Designing a nanobody against a Streptomyces GntR family regulator

The target is a GntR family transcriptional regulator from Streptomyces, possibly a single domain of it. The site centres on the end of a helix and the proline-containing loop that follows, together with the C-terminal tail.

Target sequence: MSEDLDRTRAVWRQVAQIVIGRIKDGTYPPGSRVPSTLELATELGVASSTSQKALAYLRREGWLRGETGIGTFVADQPPSE

Starting nanobody: EVQLVESGGGLVQAGGSLRLSCAASGFTFSSNAMGWYRQAPGKQRVVVASINSGGSTYYSNSVKGRFTISRDNAKNTVYLQMNSLKPEDTAVYYCAKIESYYDGGRFILSAYWGQGTQVTVSS

Predicted complex (target, then binder):
């Protein structure tokens, strides 16, 4: 369980991997709302733009789904490997 | 065979507290994430809280600061401490085993739930 950031490498990719890890280990269970851009940025000590880039990537790749006016949630069927 | 048995529900006045327990068997409890879901009359079952095998927790926004999930791996038990209860918390509460694994290259994320325990919060 390592959520330490390596600031010598692309931080947004590491943030994305942290979120994926939380989905895979059940911290973000089926049906859960994931933290907002700002909440995640505050928690991990990263710029809001870094958090936004990570969450946008995760939505595009099928890990997350957006519900307009409600929030961002773990996808019903996360991607295959 | 996976078995999840919830207990500790009941009737309580608004502002009160209850502690739910869930006894688990039939799987390696310490290696699995566990959660609590609830279903109010006429509504969908929704997530309340979860805790992974390492102790990391998640709470829905509606219960943050009022509810605490915990686990005792020695007793194969997960708990939900519910404080500052509101009538809106009235629901059947389900213990859940969180299933997250790959099967034939497909990632499975689902929940297996118990029978539930009724919590009723009166005004």
């Amino acid at each position: 369980m390592s959520e330490d950031l390596d600031r010598t490498r692309a931080v947004w990719r590491q943030v994305a991997q942290i979120v994926i890890g939380r989905i895979k280990d059940g911290t973000y269970p089926p049906g859960s709302r994931v933290p907002s851009t700002l909440e995640l940025a505050t928690e991990l000590g990263v710029a809001s733009s870094t958090s936004q880039k990570a969450l946008a990537y995760l939505r595009r790749e099928g890990w997350l789904r957006g519900e307009t006016g409600i929030g961002t949630f773990v996808a019903d069927q996360p991607p295959s490997e | 065979e996976v078995q999840l048995v919830e207990s500790g529900g009941g009737l309580v006045q608004a502002g009160g507290s209850l502690r739910l327990s869930c006894a688990a068997s039939g799987f390696t409890f310490s290696s699995n994430a566990m959660g609590w879901y609830r279903q109010a009359p006429g509504k969908q079952r929704v997530v309340v809280a979860s805790i992974n095998s390492g102790g990391s927790t998640y709470y829905s926004n509606s219960v943050k600061g009022r509810f605490t999930i915990s686990r005792d791996n020695a007793k194969n038990t997960v708990y939900l401490q519910m404080n500052s209860l509101k009538p809106e918390d009235t629901a059947v509460y389900y213990c859940a085993k969180i299933e997250s694994y790959y099967d034939g290259g497909r990632f499975i994320l689902s929940a297996y739930w118990g029978q539930g325990t009724q919590v009723t919060v009166s005004s």

All structures and binding effects here are computed, and only experiments could confirm them. Numbering runs sequentially along each chain, not by an antibody scheme. Every swap is in the binder, and each candidate is made from the incumbent, the best design so far.

1. With serine 50 changed to threonine and glycine 105 to lysine, how would the binder fare? Likely far worse than the incumbent. Ser50 in CDR2 hydrogen-bonds to the backbone of target Gly26 and Thr27 and rests against Pro29, while Gly105 in CDR3 pairs backbone to backbone with target Glu81. The candidate cannot be placed reliably, and either larger side chain could be responsible.

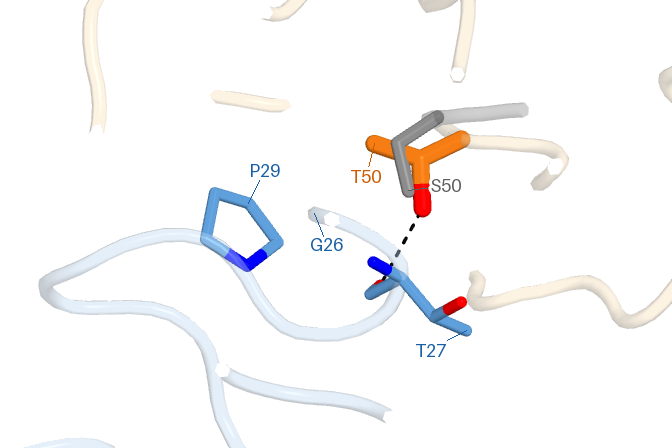
Serine 50 to threonine near target Gly26, Thr27 and Pro29, with the old side chain gray, the new one orange and target residues blue. In every panel, a dashed line is a polar contact in that particular model; some don't hold up in repeat predictions, and the text doesn't count them.

2. True or false: tyrosine 102 to lysine would outperform the incumbent? False, it is predicted to underperform. Tyr102 in CDR3 lies against target Lys24 and Glu81 and hydrogen-bonds to both. Lysine gives up these contacts and brings a positive charge near Lys24, which probably repels it.

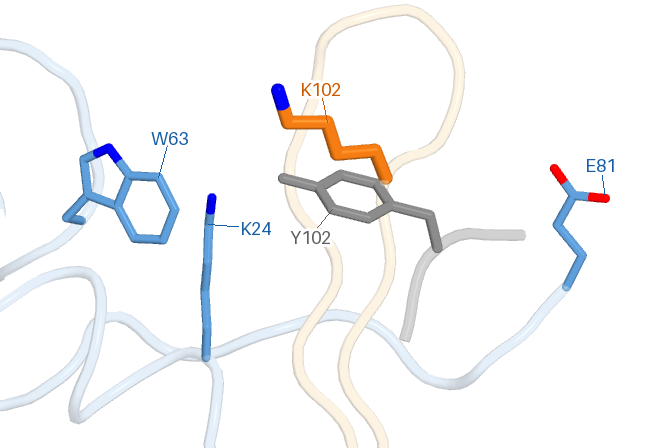
Tyrosine 102 to lysine, with target Lys24, Trp63 and Glu81.

3. Where does serine 50 to aspartate land relative to the incumbent? Far below it in the prediction, with no dependable binding arrangement. Serine's hydroxyl can donate a hydrogen bond to the target backbone. Charged aspartate cannot, and may be costly to bury beside target Pro29.

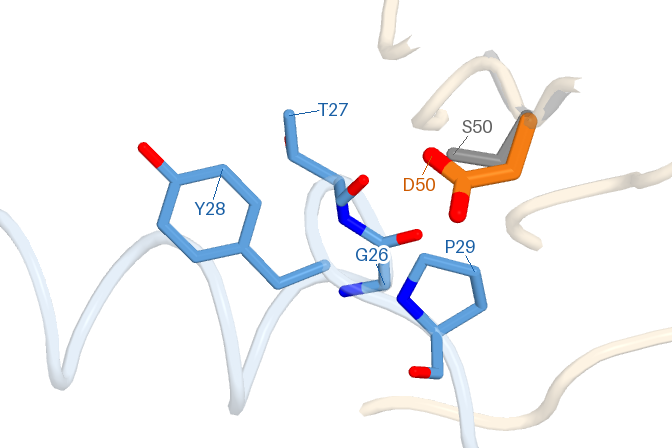
Serine 50 to aspartate, overlaid on the earlier pose, with target Gly26 through Pro29.

4. Were the binder to carry arginine 106 to phenylalanine, how would it fare? Likely far worse than the incumbent. Arg106 in CDR3 only grazes target Ser80, so lost contacts hardly explain why no convincing complex emerges. A hydrophobic ring might alter how the loop sits.

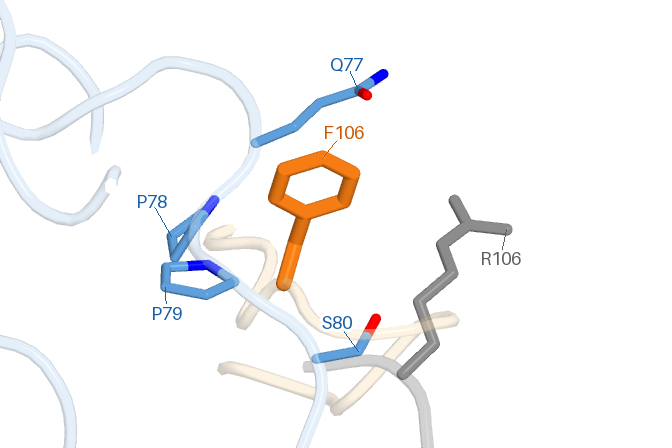
Arginine 106 to phenylalanine, overlaid on the earlier pose, with target Gln77 through Ser80.

5. True or false: alanine 33 to histidine would beat the incumbent? False, it is expected to do far worse. Ala33 in CDR1 fits against target Gly26, whose lack of a side chain allows a close approach. The candidate has no reliable placement, suggesting too little room for a ring.

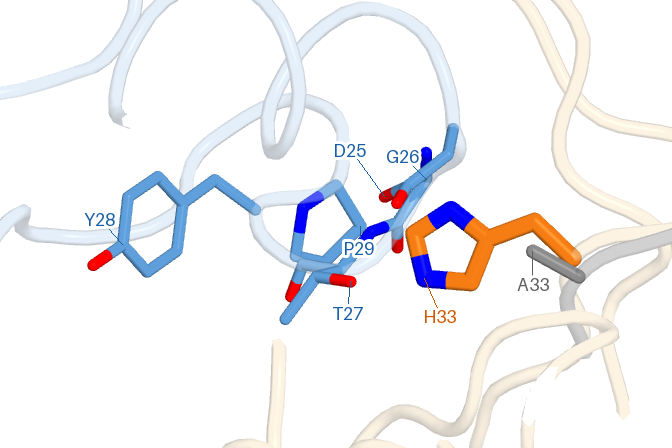
Alanine 33 to histidine, overlaid on the earlier pose, with target Asp25 through Pro29.

6. Where does serine 110 to tryptophan land? Below the incumbent, as modelled. Old and new residues alike merely brush target Pro30 from CDR3. The added bulk finds no substantial contact, though that alone does not explain the decline.

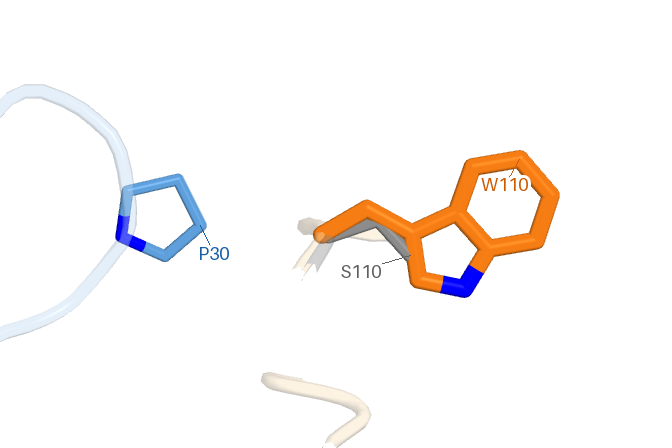
Serine 110 to tryptophan, with target Pro30.

7. How would the binder fare with serine 50 changed to glutamate and tyrosine 102 to valine? Likely far worse, with no credible docked position. The swaps remove both Ser50's hydroxyl, which bonds to the target loop, and Tyr102's ring beside target Lys24 and Glu81. Their effects cannot be separated.

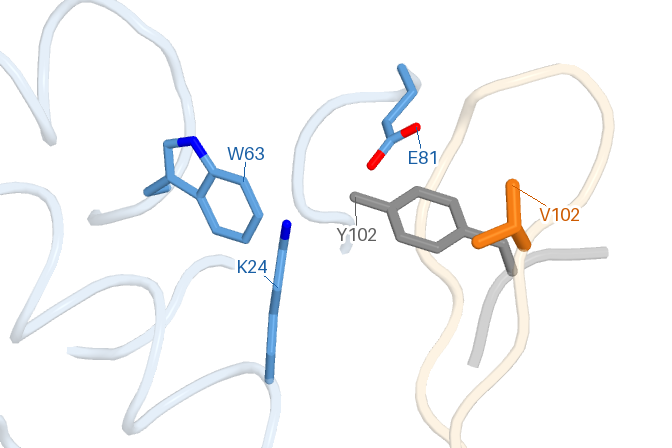
Tyrosine 102 to valine, overlaid on the earlier pose, with target Lys24, Trp63 and Glu81.

8. True or false: phenylalanine 107 to tyrosine would outperform the incumbent? False, predicted binding is worse. Phe107 in CDR3 nestles among target Lys24, Trp63 and Pro78. Tyrosine gains a hydrogen bond to Lys24 but loses Pro78, and binder Tyr102 loses its hold on Lys24. Despite new packing by binder Ser100 and Arg106, the hydroxyl seems to disturb more than it adds.

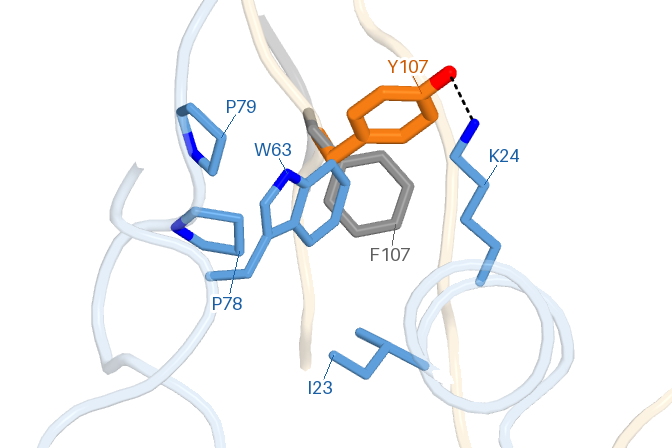
Phenylalanine 107 to tyrosine, with target Lys24, Trp63 and Pro78.

9. Where does arginine 106 to glutamate land? It is predicted to fall below the incumbent. Both residues only skim target Ser80, so direct contacts offer no explanation. A negative charge may be less welcome near a target tail ending in Glu81.

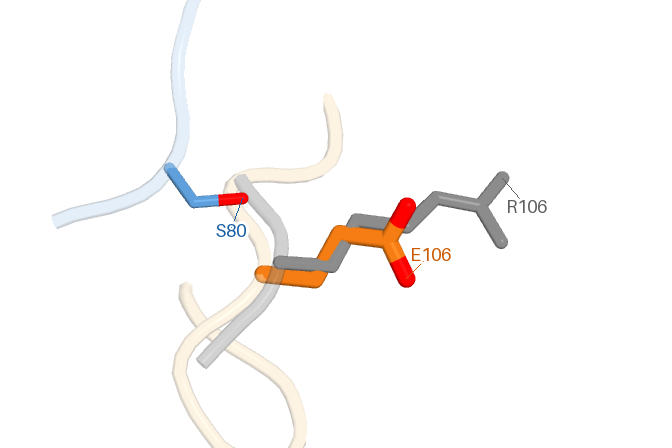
Arginine 106 to glutamate, with target Ser80.

10. Were the binder to carry tyrosine 58 to valine, how would it fare? Likely worse than the incumbent. Tyr58 in CDR2 spreads across target Tyr28, Pro29, Ser32 and Arg33 and hydrogen-bonds to the Arg33 backbone. Valine reaches only target Thr27 and Tyr28, apparently too short to cover this surface.

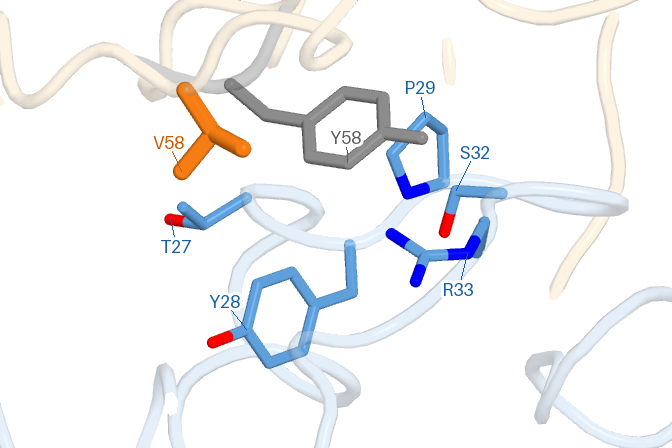
Tyrosine 58 to valine, with target Thr27, Tyr28, Pro29, Ser32 and Arg33.

11. True or false: tyrosine 102 to asparagine plus phenylalanine 107 to tyrosine would beat the incumbent? False, the pair is predicted to do far worse. Both rings that meet target Lys24 are altered, and no trustworthy complex results. Tyr107 alone costs less, suggesting that losing Tyr102 adds to the damage.

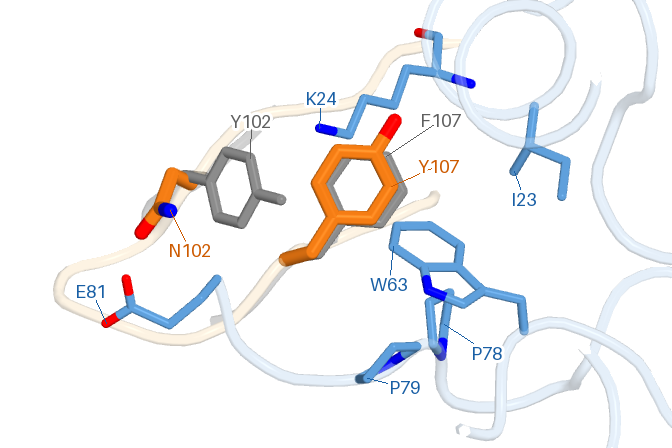
Phenylalanine 107 to tyrosine and tyrosine 102 to asparagine, with target Lys24, Trp63, Pro78 and Glu81.

12. Where does serine 50 to histidine with phenylalanine 107 to asparagine land? Far below the incumbent, as computed, and without a settled placement. Histidine may crowd the target backbone that serine bonds to, while asparagine offers little nonpolar surface to target Trp63 and Pro78. Either could account for the drop.

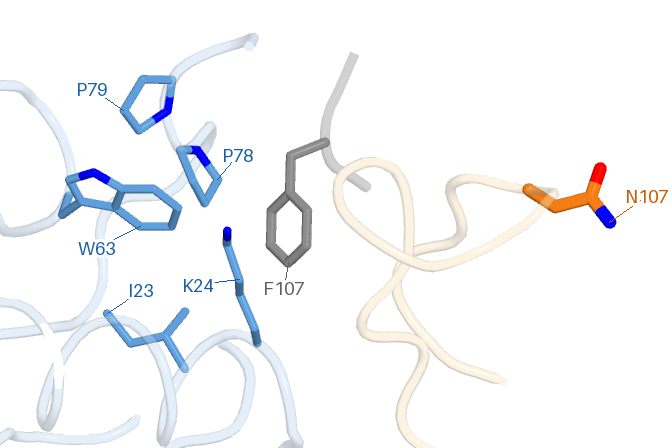
Phenylalanine 107 to asparagine, overlaid on the earlier pose, with target Lys24, Trp63 and Pro78.

13. Were the binder to carry arginine 106 to lysine, how would it fare? Likely better, and this candidate becomes the incumbent. Lysine keeps the positive charge in a smaller group but, like arginine, scarcely meets target Ser80. The contacts do not explain the gain.

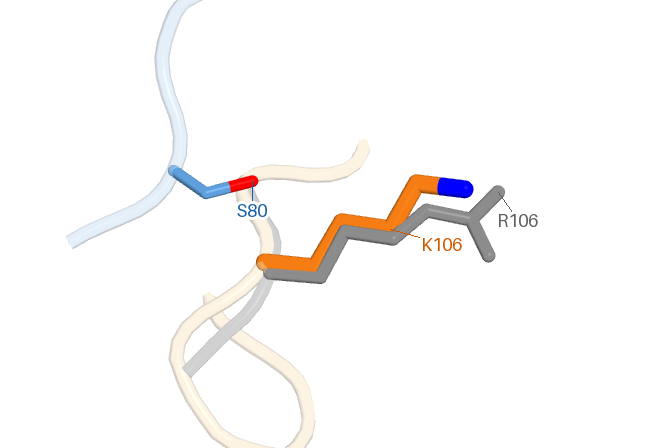
Arginine 106 to lysine, with target Ser80.

14. True or false: alanine 33 to serine plus isoleucine 98 to glutamine would outperform the incumbent? False, it is expected to do far worse, with no reliable bound arrangement. Ala33 sits against target Gly26, and Ile98 in CDR3 against target Pro29 and Pro30. Polar replacements may suit this nonpolar packing poorly, but neither is tested alone.

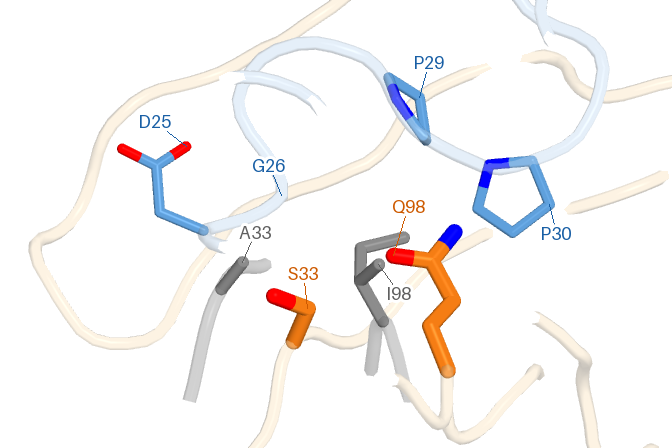
Isoleucine 98 to glutamine and alanine 33 to serine, with target Asp25, Gly26, Pro29 and Pro30.

15. Where does serine 56 to tyrosine with lysine 106 to asparagine land? Below the incumbent in the prediction. Tyr56 in CDR2, like serine, hardly reaches target Thr27, while Asn106 gains a hydrogen bond to target Ser80. The lost positive charge or the unengaged ring may outweigh that bond.

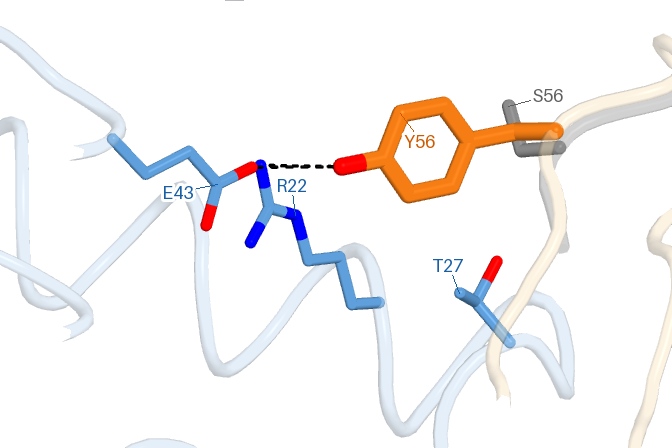
Serine 56 to tyrosine, with target Arg22, Thr27 and Glu43.

16. How would the binder fare with tyrosine 58 changed to isoleucine? Likely far worse than the incumbent. Isoleucine keeps contact with target Thr27, Tyr28 and Pro29 but loses Ser32 and the bond to the Arg33 backbone. New packing of binder framework Val47 against target Pro29 does not appear to compensate.

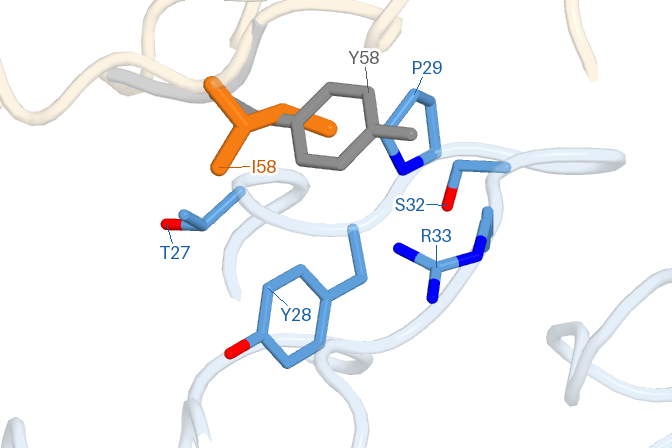
Tyrosine 58 to isoleucine, with target Thr27, Tyr28, Pro29, Ser32 and Arg33.

17. True or false: tyrosine 58 to valine, now alongside Lys106, would beat the incumbent? False, it is again predicted to underperform. Valine retains only target Thr27 and Tyr28. Branched side chains seem poor substitutes for a flat ring here, although the contacts leave isoleucine's larger penalty unexplained.

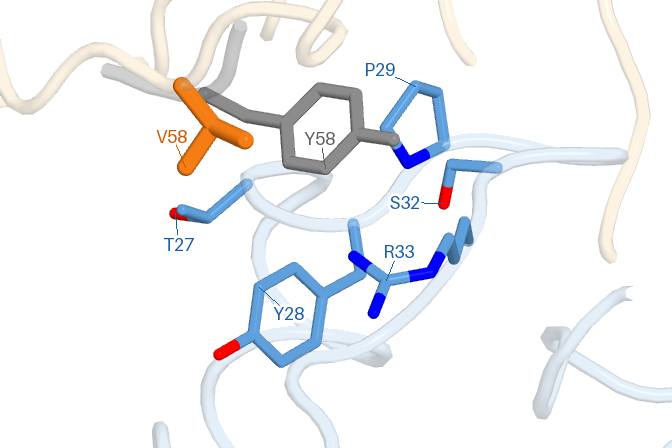
Tyrosine 58 to valine, with target Thr27, Tyr28, Pro29, Ser32 and Arg33.

18. Where does serine 56 to arginine with tyrosine 58 to phenylalanine land? Above the incumbent, as modelled, and both swaps are kept. Where serine only grazes target Thr27, Arg56 lies against it and forms a salt bridge with target Glu3, despite nearing the like-charged target Arg22. Phe58 keeps target Thr27 and Tyr28 and adds Pro35, giving up Pro29, Ser32 and the Arg33 hydrogen bond, while binder Val47 picks up Pro29. The salt bridge and repacked ring may both help, but neither swap is isolated.

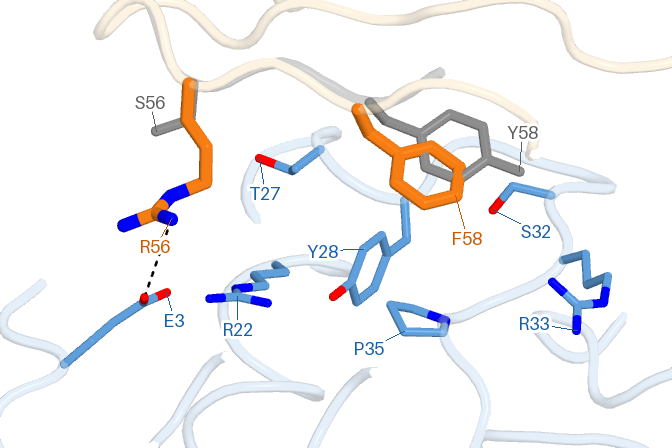
Tyrosine 58 to phenylalanine and serine 56 to arginine, with target Glu3, Arg22, Thr27, Tyr28 and Pro35.

19. Were the binder to carry phenylalanine 107 to isoleucine, how would it fare? Likely far worse than the incumbent. The side chain trades target Lys24 and Pro78 for Trp63 and Ser80. Binder Tyr102 also loses target Lys24, and binder Ile98 loses target Pro30, although binder Gly105 and Leu109 gain contacts with target Ser80 and Ile23 respectively. The phenyl ring may help position the rest of CDR3.

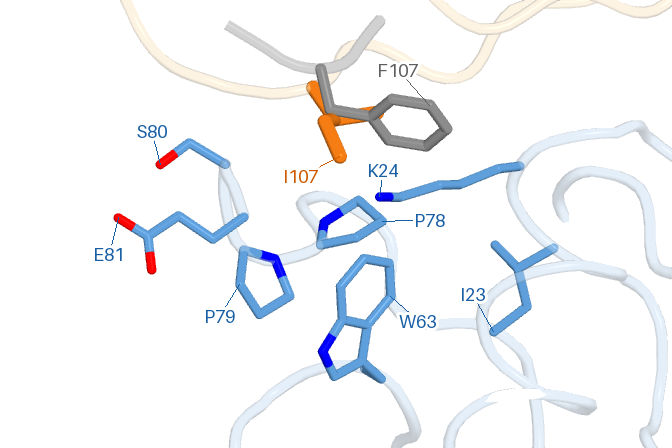
Phenylalanine 107 to isoleucine, with target Lys24, Trp63, Pro78 and Ser80.

The best design overall is candidate 18, carrying serine 56 to arginine, tyrosine 58 to phenylalanine and arginine 106 to lysine. It is predicted to bind far better than the starting nanobody, with moderate confidence in the modelled interface.

Final sequence: EVQLVESGGGLVQAGGSLRLSCAASGFTFSSNAMGWYRQAPGKQRVVVASINSGGRTFYSNSVKGRFTISRDNAKNTVYLQMNSLKPEDTAVYYCAKIESYYDGGKFILSAYWGQGTQVTVSS

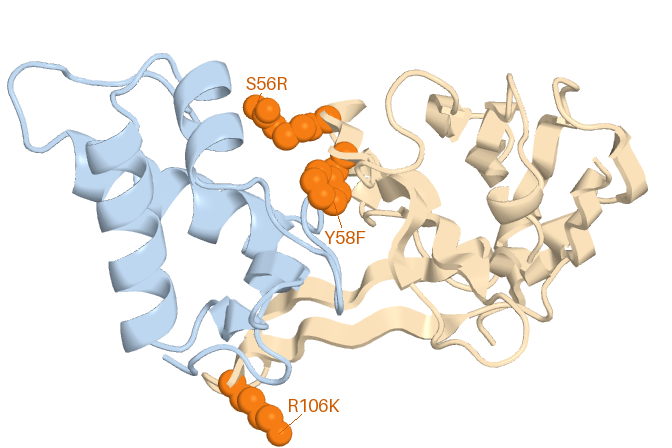
The whole final complex, with the target pale blue, the binder pale orange and side chains that differ from the start as orange spheres.

What does this target want from a binder? Along the target loop from Gly26 to Pro30, the predictions favor small residues at close quarters, namely binder Ala33 and Ser50, with nonpolar Ile98 against the prolines and an aromatic ring at 58. Phenylalanine serves there when paired with Arg56, which reaches target Glu3. Binder Tyr37, Asn52 and Ser100 add hydrogen bonds, and Val47 and Leu109 add packing, though none of these is varied.

Around target Lys24 and the tail, the predictions favor binder Tyr102 and Phe107 together, with Gly105 bonding through its backbone and lysine the best residue tried at 106. They disfavor bulk at 33, larger or charged residues at 50, branched aliphatic residues at 58 or 107, an added hydroxyl at 107, a positive charge at 102, phenylalanine or glutamate at 106, and tryptophan at 110.